User: The target is an XRE family transcriptional regulator from Hyphomicrobiales.

Target sequence: MLTTGNQLRAARGLVAMAQEALAAAAGVHVNTIRKMEAHAAGVITSPAHIVLKVQLALEAAGVEFLNHGRPGVRLQGGQSRHEGGESHDQA

Starting nanobody: EVQLVESGGGLVQPGRSLTLSCAASGFTVSDYHTGWYRQAPGKQRELVAAIRSGYTVYADSVKGRFTISRDNAKNSIYLQMNSLRPEDTALYYCARWSSSGYGGLTVWGQGTQVTVSS

Backbone model:
């Protein structure tokens, strides 16, 4: 699950999302993303429902969050959809 | 096979209500985070609402106006949309998340169009 500010920043990096883009995708204000990332190696103190919204947005973009005791992130294997393959916006 | 079929979209005036439905097959809705995304032309997908095990989340822009619910007996998810605004105009997708990691894929339906226009 998403627990630390650095885990969030790394997840955004994996899917090449700016803070503003993630905020839009998660349905939160961009300042929410900034506050969450400001925790750095520390635990995010935002309400659980806020953290879940951001986590669900990143999972939809192809991120997998690794276990709570060892914060990590990776790209989901075998995703049917991810940011790099989304070209239909032109059609 | 896993499928999600959305329905209930349409053209409505601002301030009116719509209910979207999503029939799920090939999995049990209560075992996953499930919910709704929307995408307006030229914009990114955004989370609208999600539900799991009686726990719900809402995008800030819809909180207090939209309500997600689940009917486990019908294996279905609903979105009650009240006080609709032009900025709610979008293609609405029902979705299943995999929050457990391995083997799970995010699955999307074909979407149902909601247009809010005076």

Advisor: All structures here are predicted, and the binding outcomes are computed from them rather than measured.

User: Numbering each chain sequentially, what do the nanobody changes p.Ser53Asn and p.Tyr55Phe in CDR2 and p.Ser98Gly in CDR3 do?

Advisor: Predicted binding is reduced, so the starting design remains the template, the best design so far. Neither version has a reliable placement on the target, so contacts cannot explain the difference.

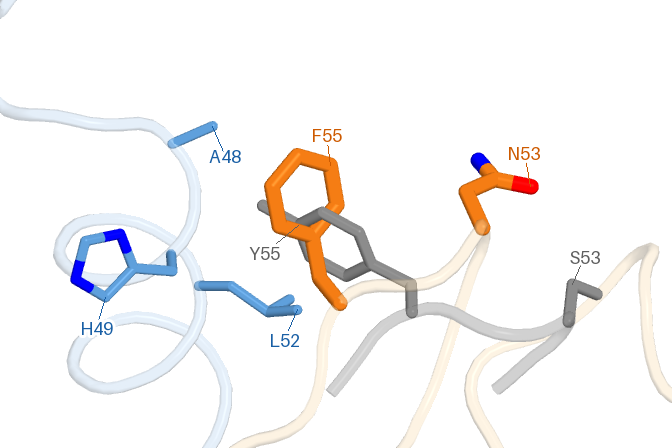
Binder changes p.Tyr55Phe and p.Ser53Asn appear with old side chains in gray, new ones in orange, and target Ala48, His49 and Leu52 in blue. These views use one predicted model apiece and draw its polar contacts as dashes; a bond that most other predictions lack is treated as absent in the text.

User: What about p.Val57Trp in CDR2 with p.Gly101Tyr and p.Tyr102Glu in CDR3?

Advisor: This variant underperforms the template in silico. It adds bulk at 57 and 101 and a negative charge at 102, but its position on the target stays uncertain.

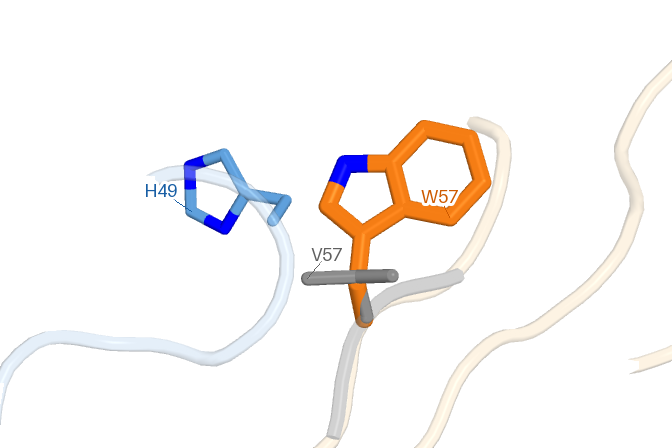
The p.Val57Trp change is shown with target His49, the old binder laid onto the new pose.

User: How do p.His33Ser in CDR1 and p.Leu105Pro in CDR3 fare?

Advisor: The modelled interaction gets weaker, and the template stays. Serine removes a ring and proline restricts the backbone, though neither effect can be tied to a dependable contact.

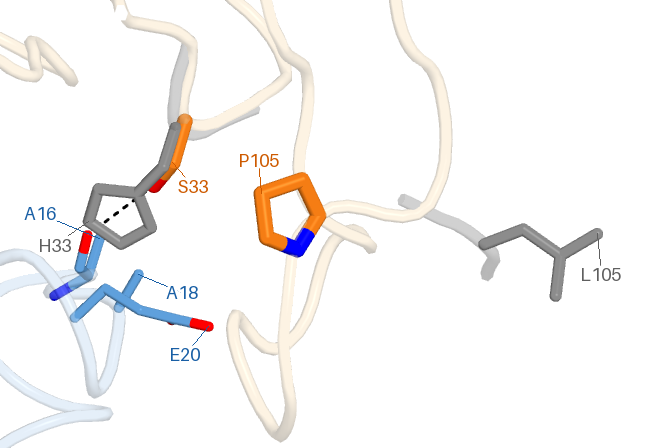
Target Ala16, Ala18 and Glu20 accompany p.His33Ser and p.Leu105Pro, with the old binder overlaid on the new pose.

User: And p.Val57Tyr and p.Ala59Trp in CDR2, with p.Trp97Ile in CDR3?

Advisor: The predicted effect is negative. Adding aromatic rings to CDR2 while removing one from CDR3 yields no convincing binding arrangement.

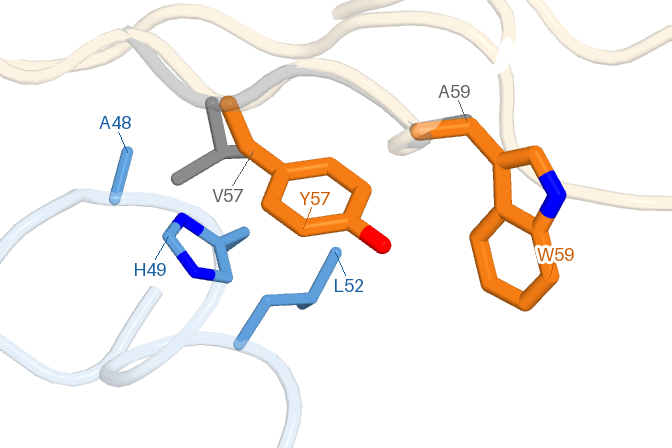
With the old binder superposed on the new pose, p.Val57Tyr and p.Ala59Trp appear beside target Ala48, His49 and Leu52.

User: What follows from p.His33Ile, p.Ala50Leu and p.Trp97Val, one in each CDR?

Advisor: Together they are predicted to diminish binding. All three new side chains are aliphatic, but where they would meet the target is unresolved.

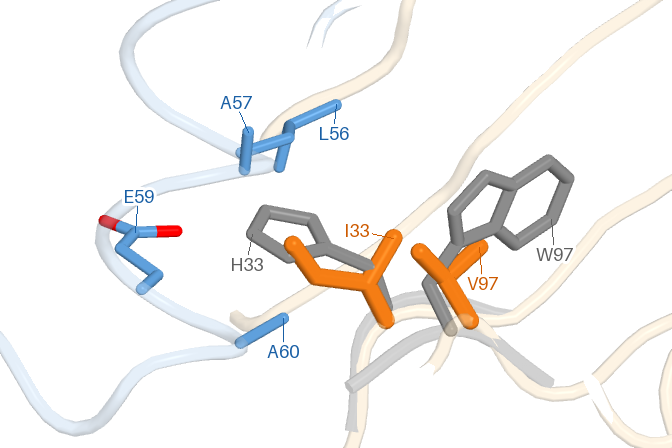
Changes p.Trp97Val and p.His33Ile are drawn with target Leu56, Ala57, Glu59 and Ala60, the old binder fitted onto the new pose.

User: How does the trial of p.His33Leu, p.Tyr55Phe and p.Tyr102Phe go?

Advisor: It underperforms in silico. Each change removes polar atoms from a binder loop, and there is still no trustworthy complex to interpret.

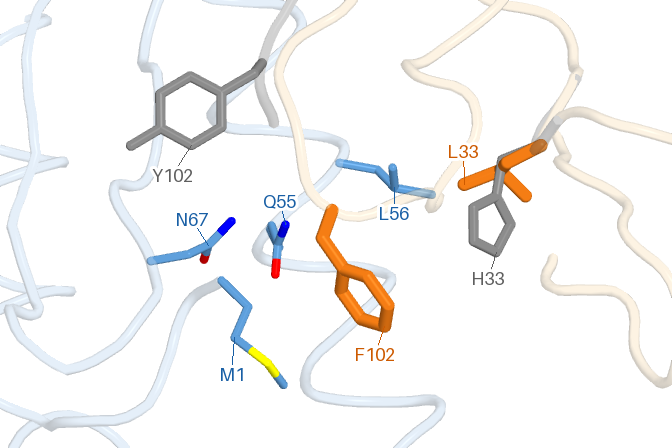
Target Met1, Gln55, Leu56 and Asn67 appear with p.Tyr102Phe and p.His33Leu, the old binder overlaid on the new pose.

User: What if p.His33Trp accompanies p.Tyr55Phe?

Advisor: Predicted binding is reduced, with the placement still doubtful. Binder Phe55 recurs in weaker variants, but always with other changes, so its own effect is unknown.

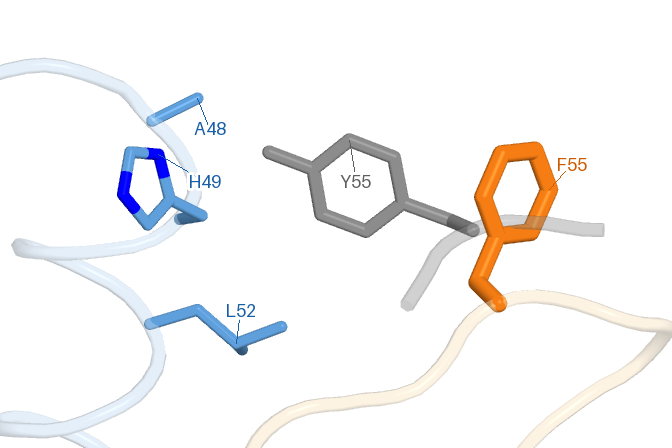
The p.Tyr55Phe change is shown beside target Ala48, His49 and Leu52.

User: What do p.Ser98Glu and p.Gly101Gln do in CDR3?

Advisor: They weaken the modelled interaction. These longer polar side chains can form hydrogen bonds, but no reliable target partners emerge.

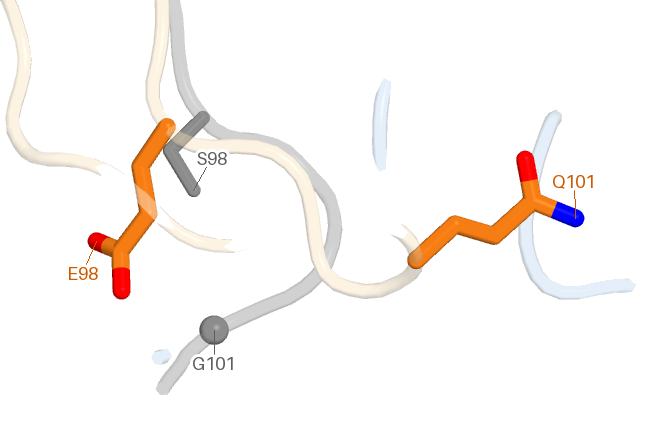
Changes p.Ser98Glu and p.Gly101Gln appear with the old binder laid onto the new pose and no target residue near enough to draw.

User: And p.Tyr55Phe, p.Ser98Asp and p.Leu105Asn?

Advisor: Their predicted effect is negative, leaving the starting design as the template. CDR3 becomes more polar and acidic, but the pose is too uncertain to supply a cause.

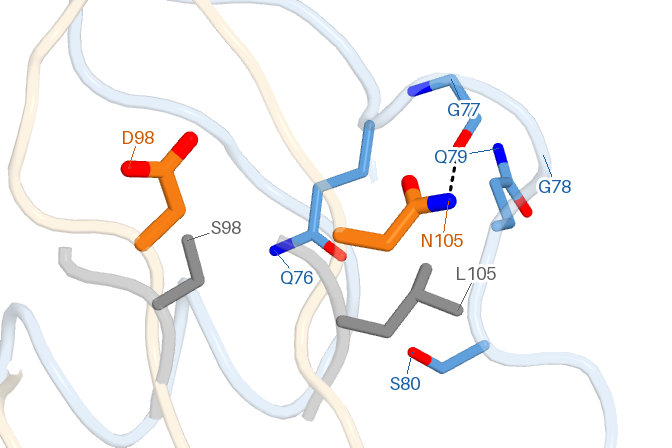
Changes p.Leu105Asn and p.Ser98Asp are drawn with target Gln76 through Ser80.

User: How about p.Val57Thr with p.Trp97Phe?

Advisor: This pair is predicted to diminish binding. Threonine adds a hydroxyl at similar size and phenylalanine offers a smaller aromatic surface, again without a settled interface to explain the result.

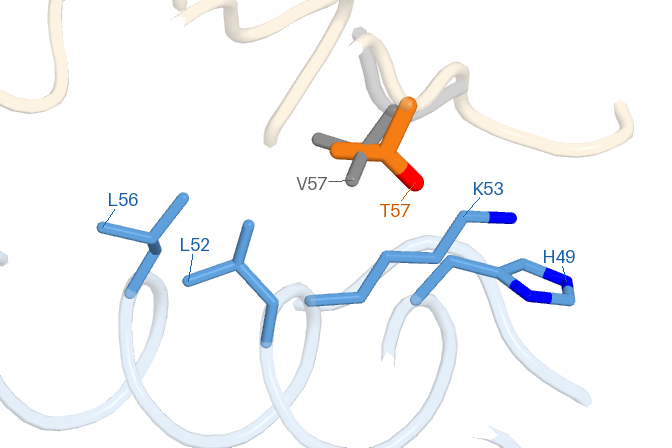
Target His49, Leu52, Lys53 and Leu56 are shown with p.Val57Thr.

User: What happens with p.Tyr55Gln and p.Ser98Pro?

Advisor: Predicted binding is improved, and this variant becomes the template. Where there was no dependable pose, binder Gln55 now rests against target Leu52, and binder Pro98 against target Glu59, both on helical surface. Proline may steady CDR3, while flexible glutamine may fit more easily than a tyrosine ring. The changes arrive together, so neither earns the credit alone.

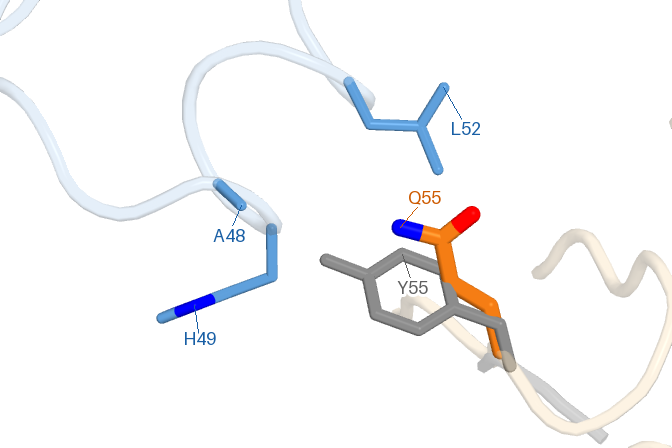
The p.Tyr55Gln change appears beside target Ala48, His49 and Leu52.

User: On that template, what do p.His33Asn, p.Arg52Asp in CDR2 and p.Tyr102Arg do?

Advisor: The modelled interaction gets much weaker, and the changes are dropped. In the template, binder His33 lies against target Leu52 and Leu56, while binder Arg52 and Tyr102 have no consistent partners. The variant can no longer be placed reliably. Losing the histidine ring may matter, but so may the altered charges.

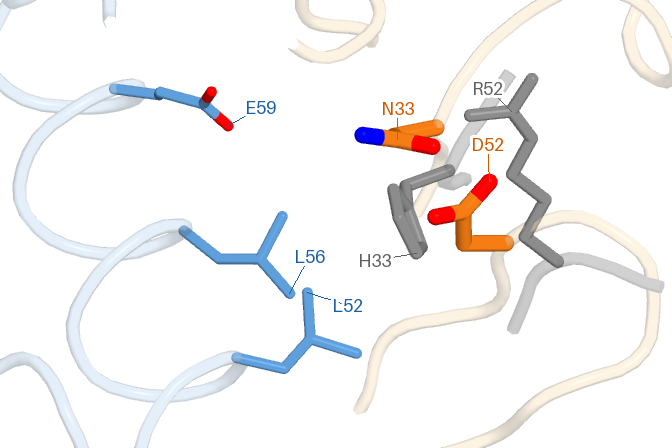
Changes p.His33Asn and p.Arg52Asp are drawn with target Leu52, Leu56 and Glu59.

User: What about p.Ser53Gly and p.Tyr58Glu in CDR2, with p.Trp97Gly?

Advisor: This variant outperforms the template by a wide margin in silico and replaces it. Binder position 53 has no lasting contact before or after, and position 58 keeps its backbone hydrogen bond to target Lys53. Removing Trp97 gives up a hydrogen bond to the backbone of target Leu56 and packing against Leu56 and Glu59, with no steady contact from the glycine.

Elsewhere, binder Asp60 now meets target Gly27, the binder's Gly104 backbone hydrogen-bonds to target Glu64, and binder Leu105 reaches target Ser80, while binder Thr106 leaves target Ala60. Less bulk and more flexibility may let the nanobody settle better, though no single change is isolated.

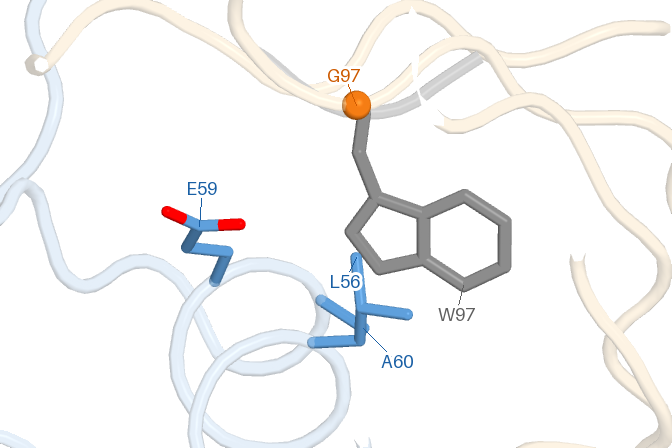
The p.Trp97Gly change is shown with target Leu56, Glu59 and Ala60.

User: How does p.His33Asn fare alongside the reversal p.Glu58Tyr?

Advisor: Predicted binding is reduced, so the template stands. Binder Asn33 still touches target Leu56 but loses Leu52, and binder Tyr58 retains the backbone bond to target Lys53. The pose shifts, and binder Leu105 parts from target Ser80. Poorer coverage of the leucines or the lost negative charge could contribute, but this trial cannot separate them.

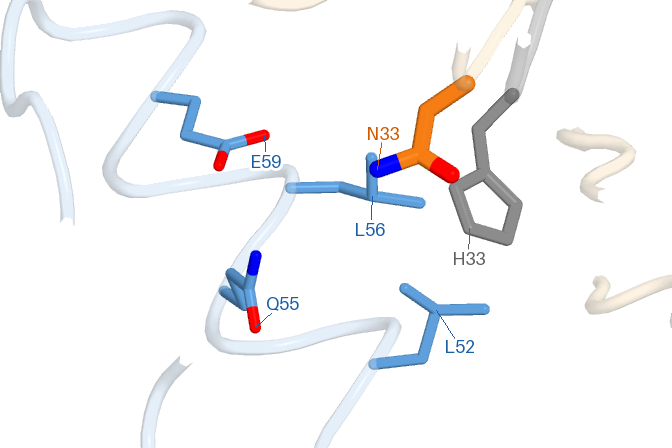
Target Leu52, Gln55, Leu56 and Glu59 appear with p.His33Asn.

User: And p.Val57Gln, p.Glu58Asp and p.Tyr102Val?

Advisor: The predicted effect is strongly negative, and none is kept. In the template, binder Val57 nestles against target His49, Leu52 and Lys53, binder Glu58 makes its backbone bond, and binder Tyr102 only grazes target His68. The variant has no credible pose. Polar glutamine may suit valine's partly hydrophobic patch poorly, although the other changes could also be responsible.

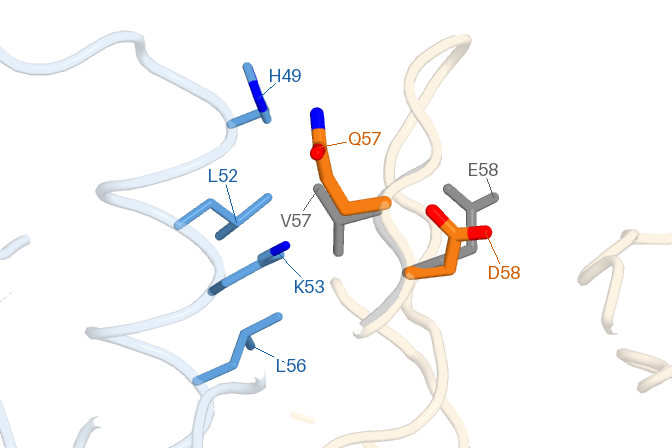
Changes p.Val57Gln and p.Glu58Asp appear with target His49, Leu52, Lys53 and Leu56, the variant laid onto the template's pose.

User: What comes of p.His33Ser, p.Val57Ala and p.Tyr102Gly?

Advisor: Predicted binding is essentially unchanged, and the template is retained. Binder Ser33 and Ala57 both lose target Leu52, the former keeping Leu56 and the latter His49 and Lys53. Binder Gly102 brushes target Glu64, Phe65 and Leu66 instead of His68.

Meanwhile, binder Ala50 and Arg52 take up contact with target Leu52, and binder Tyr37 hydrogen-bonds to the target's Leu56 backbone. These gains may offset the losses, which also include binder Gln44 packing against target Ala21 and binder Leu105 against target Ser80.

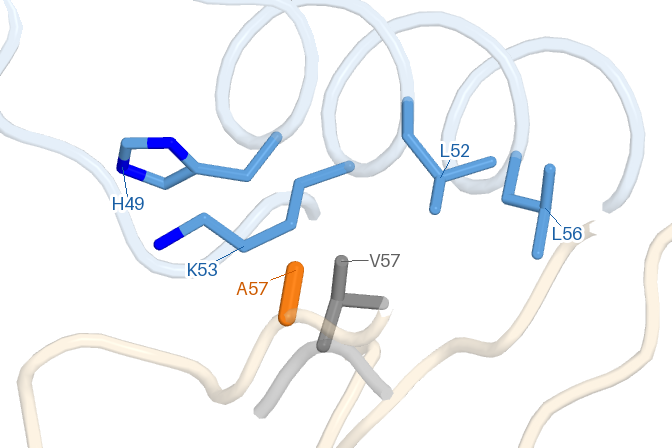
The p.Val57Ala change is drawn with target His49, Leu52, Lys53 and Leu56.

User: What about p.His33Asn with p.Val107Glu in CDR3?

Advisor: The pair is predicted to diminish binding sharply and is not carried forward. The template's His33 covers target Leu52 and Leu56, and its Val107 has no regular target contact; the variant's placement is uncertain. Every trial containing Asn33 underperforms in silico, suggesting a poor fit, but it never appears alone. Since Ser33 is tolerated in one combination, losing the ring is not a complete explanation.

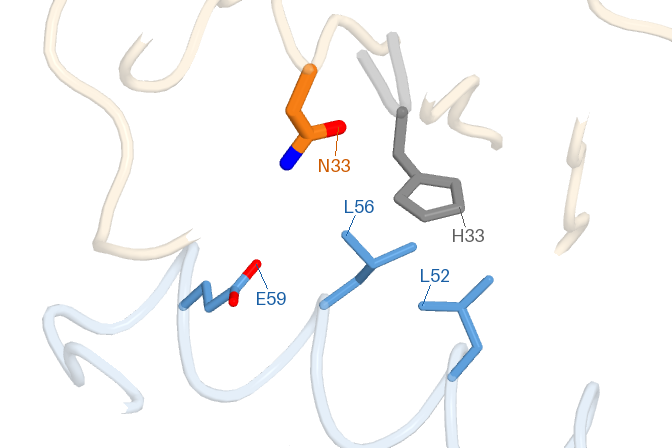
The p.His33Asn change appears beside target Leu52, Leu56 and Glu59.

User: Which design is best overall?

Advisor: The template carrying p.Ser53Gly, p.Tyr55Gln, p.Tyr58Glu, p.Trp97Gly and p.Ser98Pro. It far outperforms the start in silico and has a confidently predicted interface.

Its sequence is: EVQLVESGGGLVQPGRSLTLSCAASGFTVSDYHTGWYRQAPGKQRELVAAIRGGQTVEADSVKGRFTISRDNAKNSIYLQMNSLRPEDTALYYCARGPSSGYGGLTVWGQGTQVTVSS

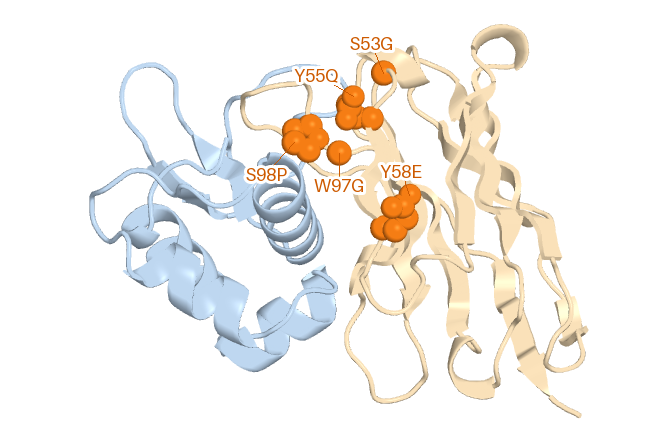
The whole complex shows the target in pale blue and the binder in pale orange, with side chains that differ from the start as orange spheres.

User: What does this target want from a binder?

Advisor: The predictions favor covering the target's helical Leu52, Lys53 and Leu56 with nonpolar or ring-bearing side chains, here binder His33, Leu47 and Val57. Smaller residues at 33 and 57 appear tolerable when neighbors compensate.

The framework carries much of the modelled interface. Aromatic binder Tyr37 and Trp108 lie against target Ala60, and acidic binder Asp60 forms a salt bridge with target Lys53. Binder Gln44, Leu47 and Asp60 hydrogen-bond to the target backbone at Ala21, Ala25 and Gly27, respectively. No trial varies these positions.

In CDR3, the predictions favor small Gly97 beside Pro98, which meets target Glu59. Binder Leu105 lies along the target loop at Gln76, Gly77 and Ser80, while binder Gly104 and Thr106 supply hydrogen bonds. Gly97 and Pro98 are supported only together with their CDR2 partners, Gly53, Gln55 and Glu58.

The predictions argue most against combinations that put asparagine at binder position 33, or glutamine at 57 with aspartate at 58 and valine at 102. Combinations that add aromatic bulk to the starting loops also underperform in silico.